# Nanobody variants against an archaeal transcription elongation factor

Target, a transcription elongation factor from Archaea: MGRKRRKIIKRTPRPFPKVFSCPLCGATAVRVVHEKKSETATVTCGNCNASAEIPWYPAYSEVDVYTKWYDIVTRGEKPVEAGQG

Starting nanobody, numbered sequentially along the chain: DVQLVESGGGLVQPGGSLRLSCAASGRGSGPYIMGWFRQAPGKEREFVVAITFAGRTYDAVSLEGRFTISRDNAKNTVYLQINSLRPEDTAVYYCASSNNVNYDDYESEDAYQYWGQGTLVTVSS

Predicted structure:
């Protein structure tokens, strides 16, 4: 009679938040936080306190939000909804 | 916190020119937007011009393009060139800045988080 393998339920720890470089102050201190079910994510630089709320869409990741914010800051794009850039 | 220090105010003749400077310093001194407001005696403070980190500028339509803003991001400093000065340009000029990217109503004082103490420009005949 084979003994069932004891299954350790795989508990994936929450990924630690990624930290991105800030184009305004140069520090690697930008974080993206998306609260469950929110229509936006919050971008914040821990060094210069730059901040933004960026629209969040299905299949978005923190990198997608960071990239949108980066383009607004560095290229002068206007904040837009619906992913128009 | 961010500190803004204006300089370059003074007494000028009508038709003359003046250049104001505003240097940002302190923690996180890389503001997204920097701008100028002014307050004439007995009036409410009003928007003059602003510039973003990317160099996009906004100016009050009523000022007829006589006010030109430029920015040196390496020094966190903005400059306001005021040309064809008129007596009604007499005011205290305030530098303002914000690190908030969402707010794009740049003409509203509510868009700006940090303010300088002001520099007086007097235009007299």

All structures and binding effects described here come from computation, and none has been measured experimentally.

Variant 1. G28N, R56K and V101R together are predicted to impair binding relative to the starting design, the initial incumbent. The model cannot place the variant reliably. Originally, G28 (CDR1) grazes target N47 and C48, R56 (CDR2) hydrogen-bonds to the target G76 backbone, and V101 (CDR3) packs against target A52, W69, I72 and V73. Arginine plausibly suits that hydrophobic patch poorly, although its effect is not isolated.

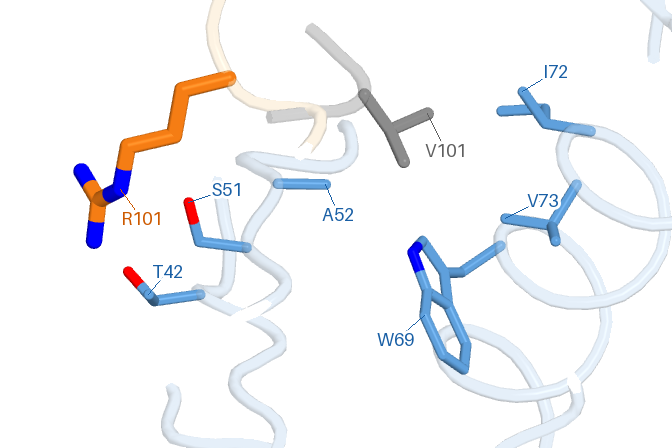
V101R laid onto the earlier pose near target S51, A52, W69, I72 and V73, with the old side chain gray, the new one orange and target residues blue. These views use one predicted model apiece and draw its polar contacts as dashes; the text goes by what most predictions agree on, which may be fewer bonds.

Variant 2. N99L, in CDR3, ranks lower than the incumbent and leaves the pose uncertain. N99 hydrogen-bonds to the target C48 backbone, packs against target A50 and pairs backbone to backbone with target S51. Leucine is similar in size but has no amide, so the missing bond to C48 is a likely cause.

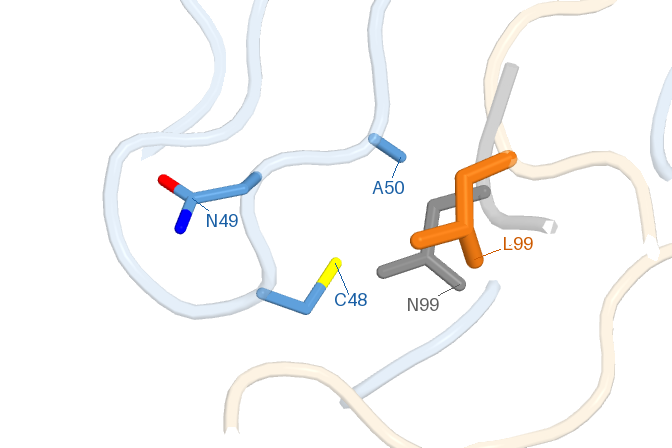
N99L beside target C48, N49 and A50.

Variant 3. Y32W, F53L and R56G score below the incumbent, with no dependable pose. Binder Y32 (CDR1) and F53 (CDR2) both rest on target L24 and V73. Resizing these side chains may spoil the hydrophobic fit, and glycine cannot make the side-chain bond from R56 to target G76.

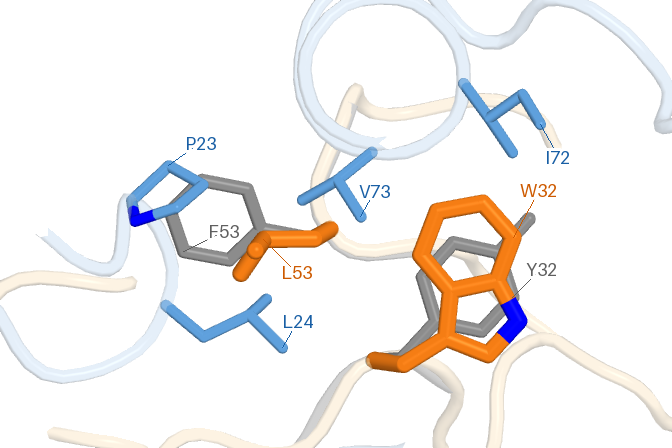
Y32W and F53L laid onto the earlier pose near target P23, L24, I72 and V73.

Variant 4. P31S, N100R and N102T are predicted to improve binding greatly, and the variant becomes the incumbent. Binder positions 31 and 100 still only brush target L24 and S51, respectively. N102 lies against target A52 and E53 and bonds to the E53 backbone, whereas T102 merely grazes target P79.

Neighbouring binder residues also change: Y103 takes over the bond to target E53, V101 gains target P79, and Y32 trades target L24 for I72. Binder R56 is no longer close to the like charge of target K78. The gain may come from this rearrangement, but no single mutation can be credited.

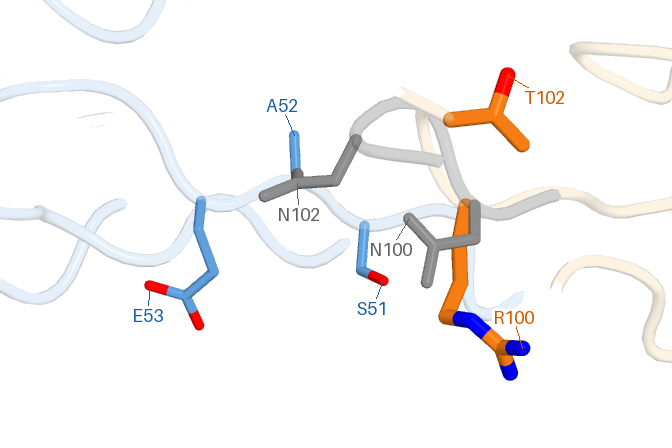
N102T and N100R beside target S51, A52 and E53.

Variant 5. N99L, now on the new incumbent, is less likely to bind, by the model. Leucine packs against target N49 and A50 and keeps the backbone pairing with S51, while binder Y103 gains a bond to the target V80 backbone. The bond to target C48 is lost. Together with variant 2, this suggests that the asparagine amide is worth more here than added hydrophobic packing.

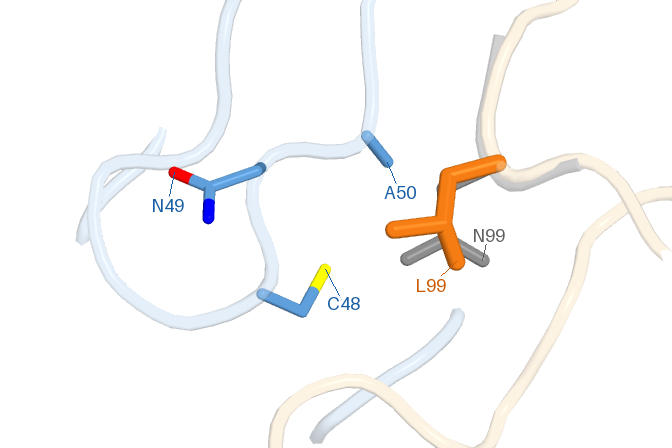
N99L beside target C48, N49 and A50.

Variant 6. S29A scores above the incumbent and replaces it. Neither serine nor alanine at this CDR1 position touches the target consistently, so the contacts do not explain the gain. An effect on loop shape is possible.

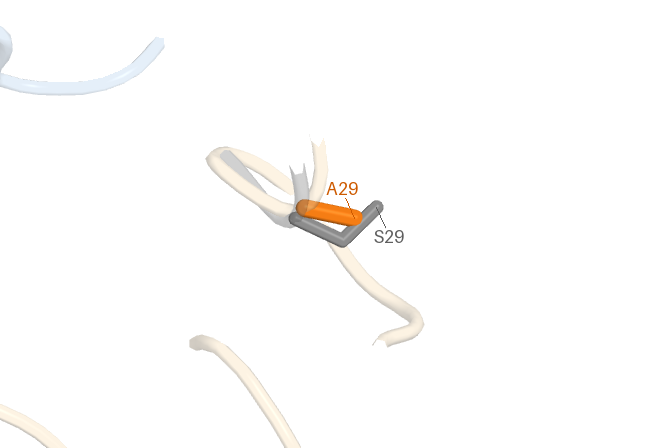
S29A, with no target residue close enough to be drawn.

Variant 7. F53L, N99G and V101I rank far lower, and no reliable pose emerges. Leucine removes the ring on target L24 and V73, and glycine removes the amide that bonds to target C48. Isoleucine adds bulk where binder V101 sits against target A52, I72 and P79. Any of these could contribute.

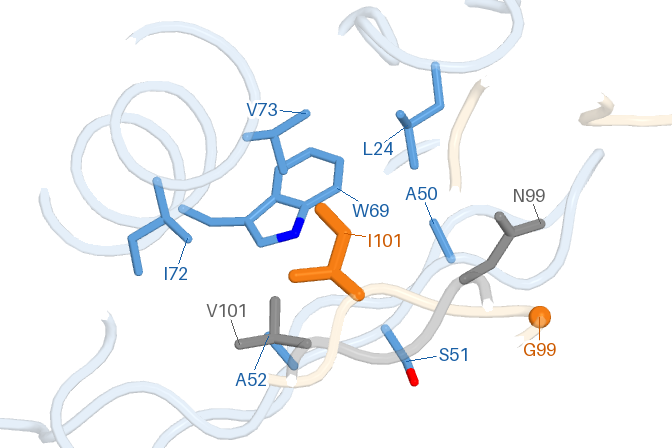
V101I and N99G laid onto the earlier pose near target A50, S51, A52, I72 and V73.

Variant 8. F53I is predicted to impair binding. Isoleucine still packs against target L24 and V73, and binder N99 gains contact with L24, but binder A54 loses target T74. The flat phenyl ring probably covers this surface better than a smaller, branched side chain.

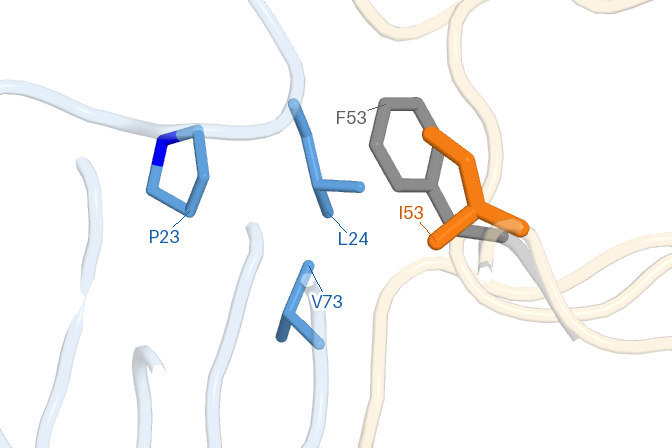
F53I beside target P23, L24 and V73.

Variant 9. Y32S, F53I and Y103K score far below the incumbent, without a trustworthy pose. The variant gives up the aromatic rings on target L24, I72 and V73. It also removes binder Y103, which bonds to the target E53 backbone and lies along target P79, V80 and E81. Although these glutamates might attract lysine, the combination shows no sign of a benefit.

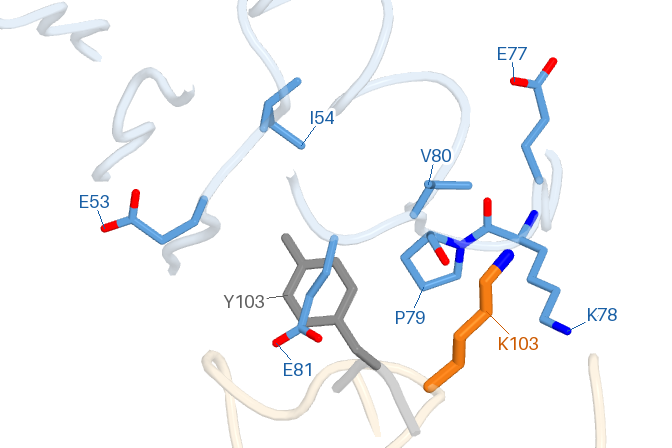
Y103K laid onto the earlier pose near target E53, P79, V80 and E81.

Variant 10. Y32T alone is predicted to impair binding severely, and the model cannot settle on a pose. Binder Y32 packs against I72 and V73 on a target helix. Threonine retains a hydroxyl but is probably too short to cover that hydrophobic surface.

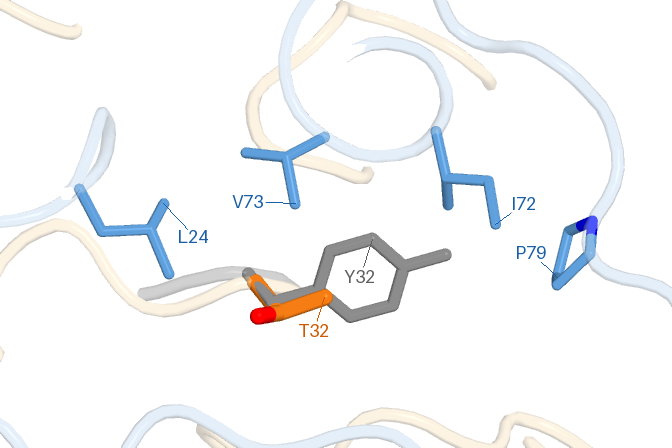
Y32T laid onto the earlier pose near target L24, I72, V73 and P79.

Variant 11. R100Y, in CDR3, ranks far lower and yields no reliable pose. R100 only brushes target S51, so its contacts do not account for the loss. The ring may disturb the loop between binder N99 and V101, or the positive charge may be useful near target E53.

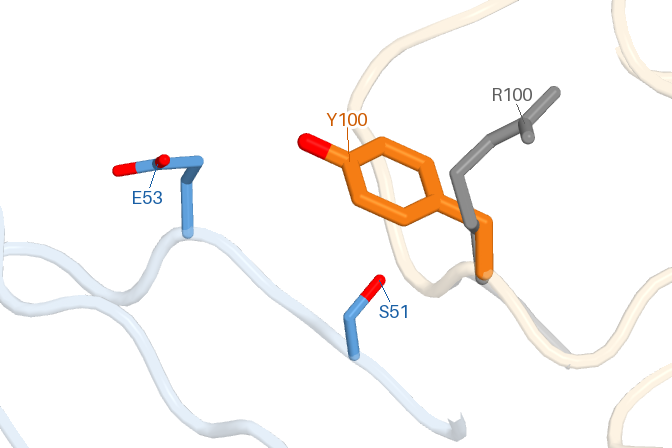
R100Y laid onto the earlier pose near target S51 and E53.

Variant 12. With G30V, Y32F and F53V, the nanobody is much less likely to bind, by the model. Binder V30 packs against target L24, which glycine only grazes, and F32 adds L24 to its contacts with I72 and V73. Binder V53 keeps L24 but loses V73.

At target G76, the bond from binder R56 gives way to a bond from binder Y58 and packing by binder T52. Binder R27 switches from packing against target N47 to bonding with its backbone. The new contacts apparently fail to offset the loss of the ring at binder position 53 or of the hydroxyl at 32.

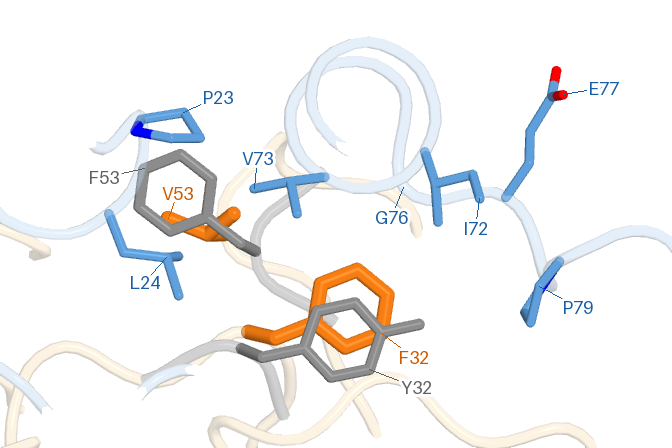
Y32F and F53V beside target L24, I72, V73 and G76.

Variant 13. Y32A scores far below the incumbent. Alanine makes no lasting contact in place of the tyrosine's packing on target I72 and V73, and the nanobody adopts a different pose. This suggests that the ring helps fix the binder's orientation.

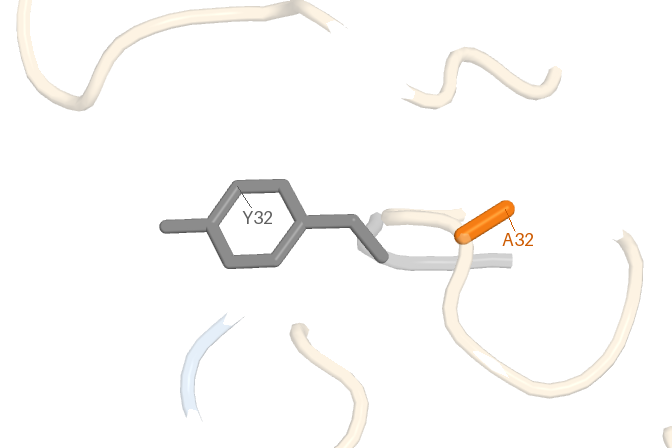
Y32A, with the old binder laid onto the new pose and no target residue close enough to be drawn.

Variant 14. F53L, R100N and Y106W are predicted to weaken binding sharply, leaving the pose unresolved. Binder R100 and Y106, both in CDR3, make only glancing contact with target S51 and P79, respectively. Loss of the F53 ring from target L24 and V73 is the most visible explanation, but variant 11 shows that position 100 can matter too.

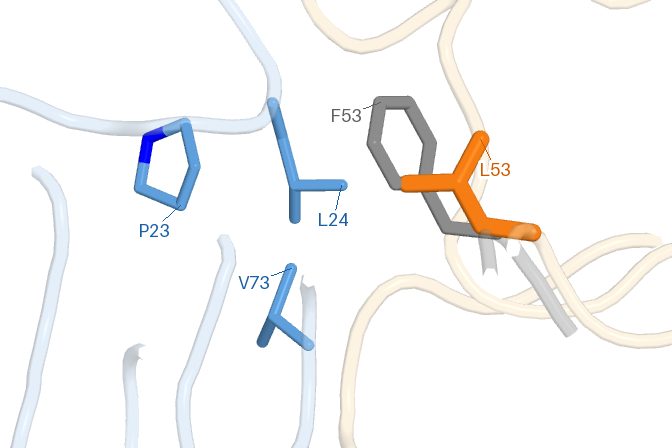
F53L beside target P23, L24 and V73.

Variant 15. S31H, F53Y and Y103F rank far lower. Binder H31 still only brushes target L24, and Y53 preserves the packing on L24 and V73. F103, however, loses both the bond to target E53 and the packing along P79, V80 and E81. Elsewhere, binder N99 gains target N49 and binder R27 loses target N47. The Y103 hydroxyl may hold its ring in place, though the mutation is not tested alone.

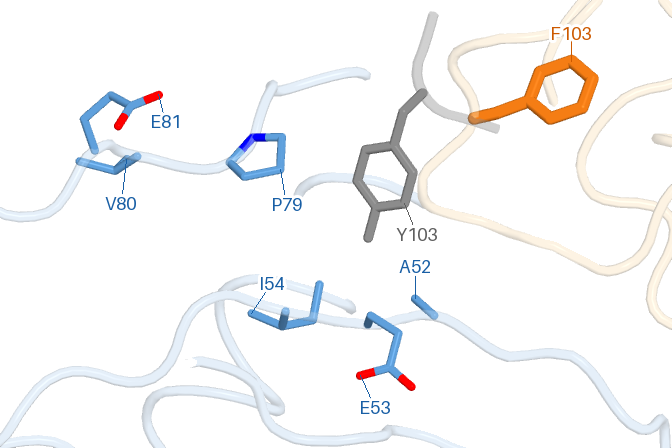
Y103F beside target E53, P79, V80 and E81.

Variant 16. R27T, Y32M and R100K fall far below the incumbent in the ranking. Binder R27 (CDR1) packs against target N47, whereas threonine only skims N47 and C48. M32 keeps target V73 but loses I72, and K100, like arginine, just brushes target S51. Binder Y103 also loses its bond to target E53. The cost plausibly reflects these combined losses.

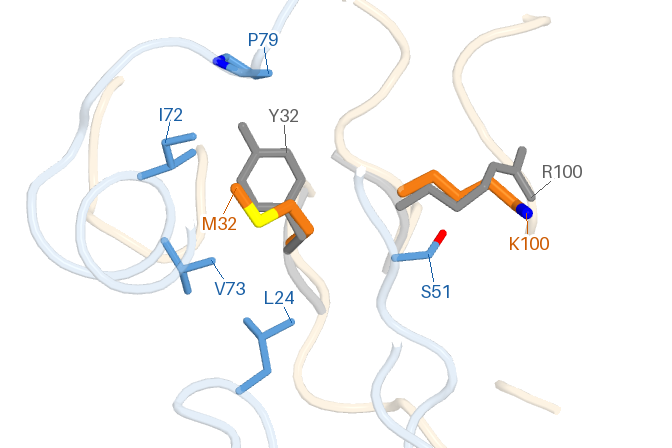
Y32M and R100K beside target L24, S51, I72 and V73.

Variant 17. Y32E is far less likely to bind, by the model, and has no dependable pose. Glutamate replaces the ring on target I72 and V73 with a charged group that is costly to bury. As with threonine and alanine, the likely problem is lost hydrophobic cover.

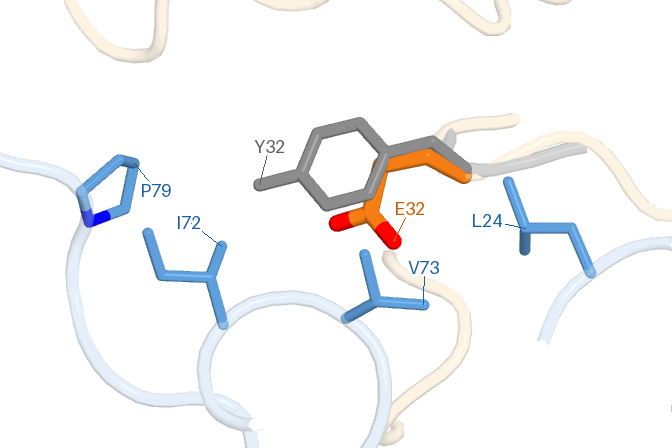
Y32E laid onto the earlier pose near target L24, I72, V73 and P79.

Variant 18. R27S, V101M and Y103H are predicted to impair binding greatly. Binder S27 loses target N47, and H103 keeps none of the tyrosine's contacts with target E53, P79, V80 and E81. M101 retains target A52 and I72 and reaches I54 and W69, but gives up P79 and the backbone pairing with S51. The longer side chain may push CDR3 away from the target strand, although its share of the loss is unknown.

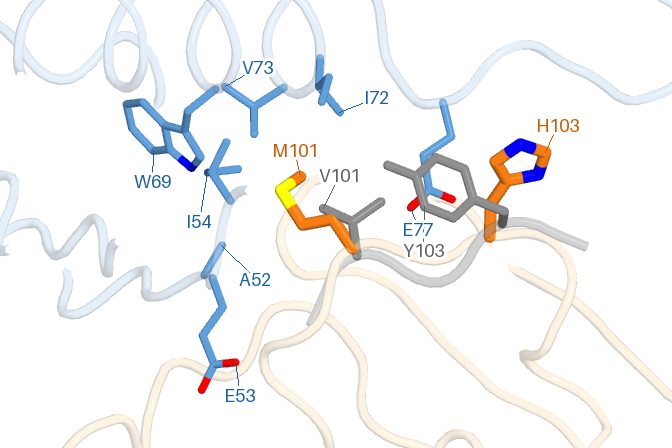
V101M and Y103H, with the old binder laid onto the new pose, near target A52, E53, I54, W69 and I72.

The best design is variant 6, which carries S29A, P31S, N100R and N102T. It ranks far above the starting design, and its modelled interface is confident.

Final sequence: DVQLVESGGGLVQPGGSLRLSCAASGRGAGSYIMGWFRQAPGKEREFVVAITFAGRTYDAVSLEGRFTISRDNAKNTVYLQINSLRPEDTAVYYCASSNRVTYDDYESEDAYQYWGQGTLVTVSS

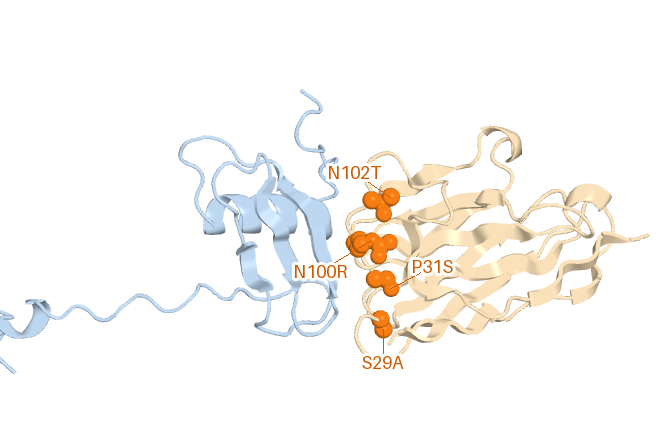
The final complex, with the target pale blue, the binder pale orange and the side chains that differ from the start as orange spheres.

For this target, the predictions favor aromatic cover of the hydrophobic surface: binder Y32 on target I72 and V73, and binder F53 on target L24 and V73. Along the target strand and adjoining loops, they favor an asparagine amide at binder 99 bonding to target C48, and a compact valine at 101 against target A52, I72 and P79. Both residues pair their backbones with target S51. Tyrosine is preferred at binder 103, bonding to the target E53 backbone and lying along P79 to E81. At the edges, binder R27 meets target N47, binder A54 meets target T74 and R75, and binder R56 bonds to target G76.

The evidence is firmest at binder positions 32, 53 and 99, because the preferences at 27, 56, 101 and 103 rest on combined mutations. The predictions argue against small or acidic residues at 32, isoleucine at 53, leucine at 99 and tyrosine at 100. They favor keeping the main contact residues, with the gains here coming from nearby loop positions that end up touching the target little or not at all.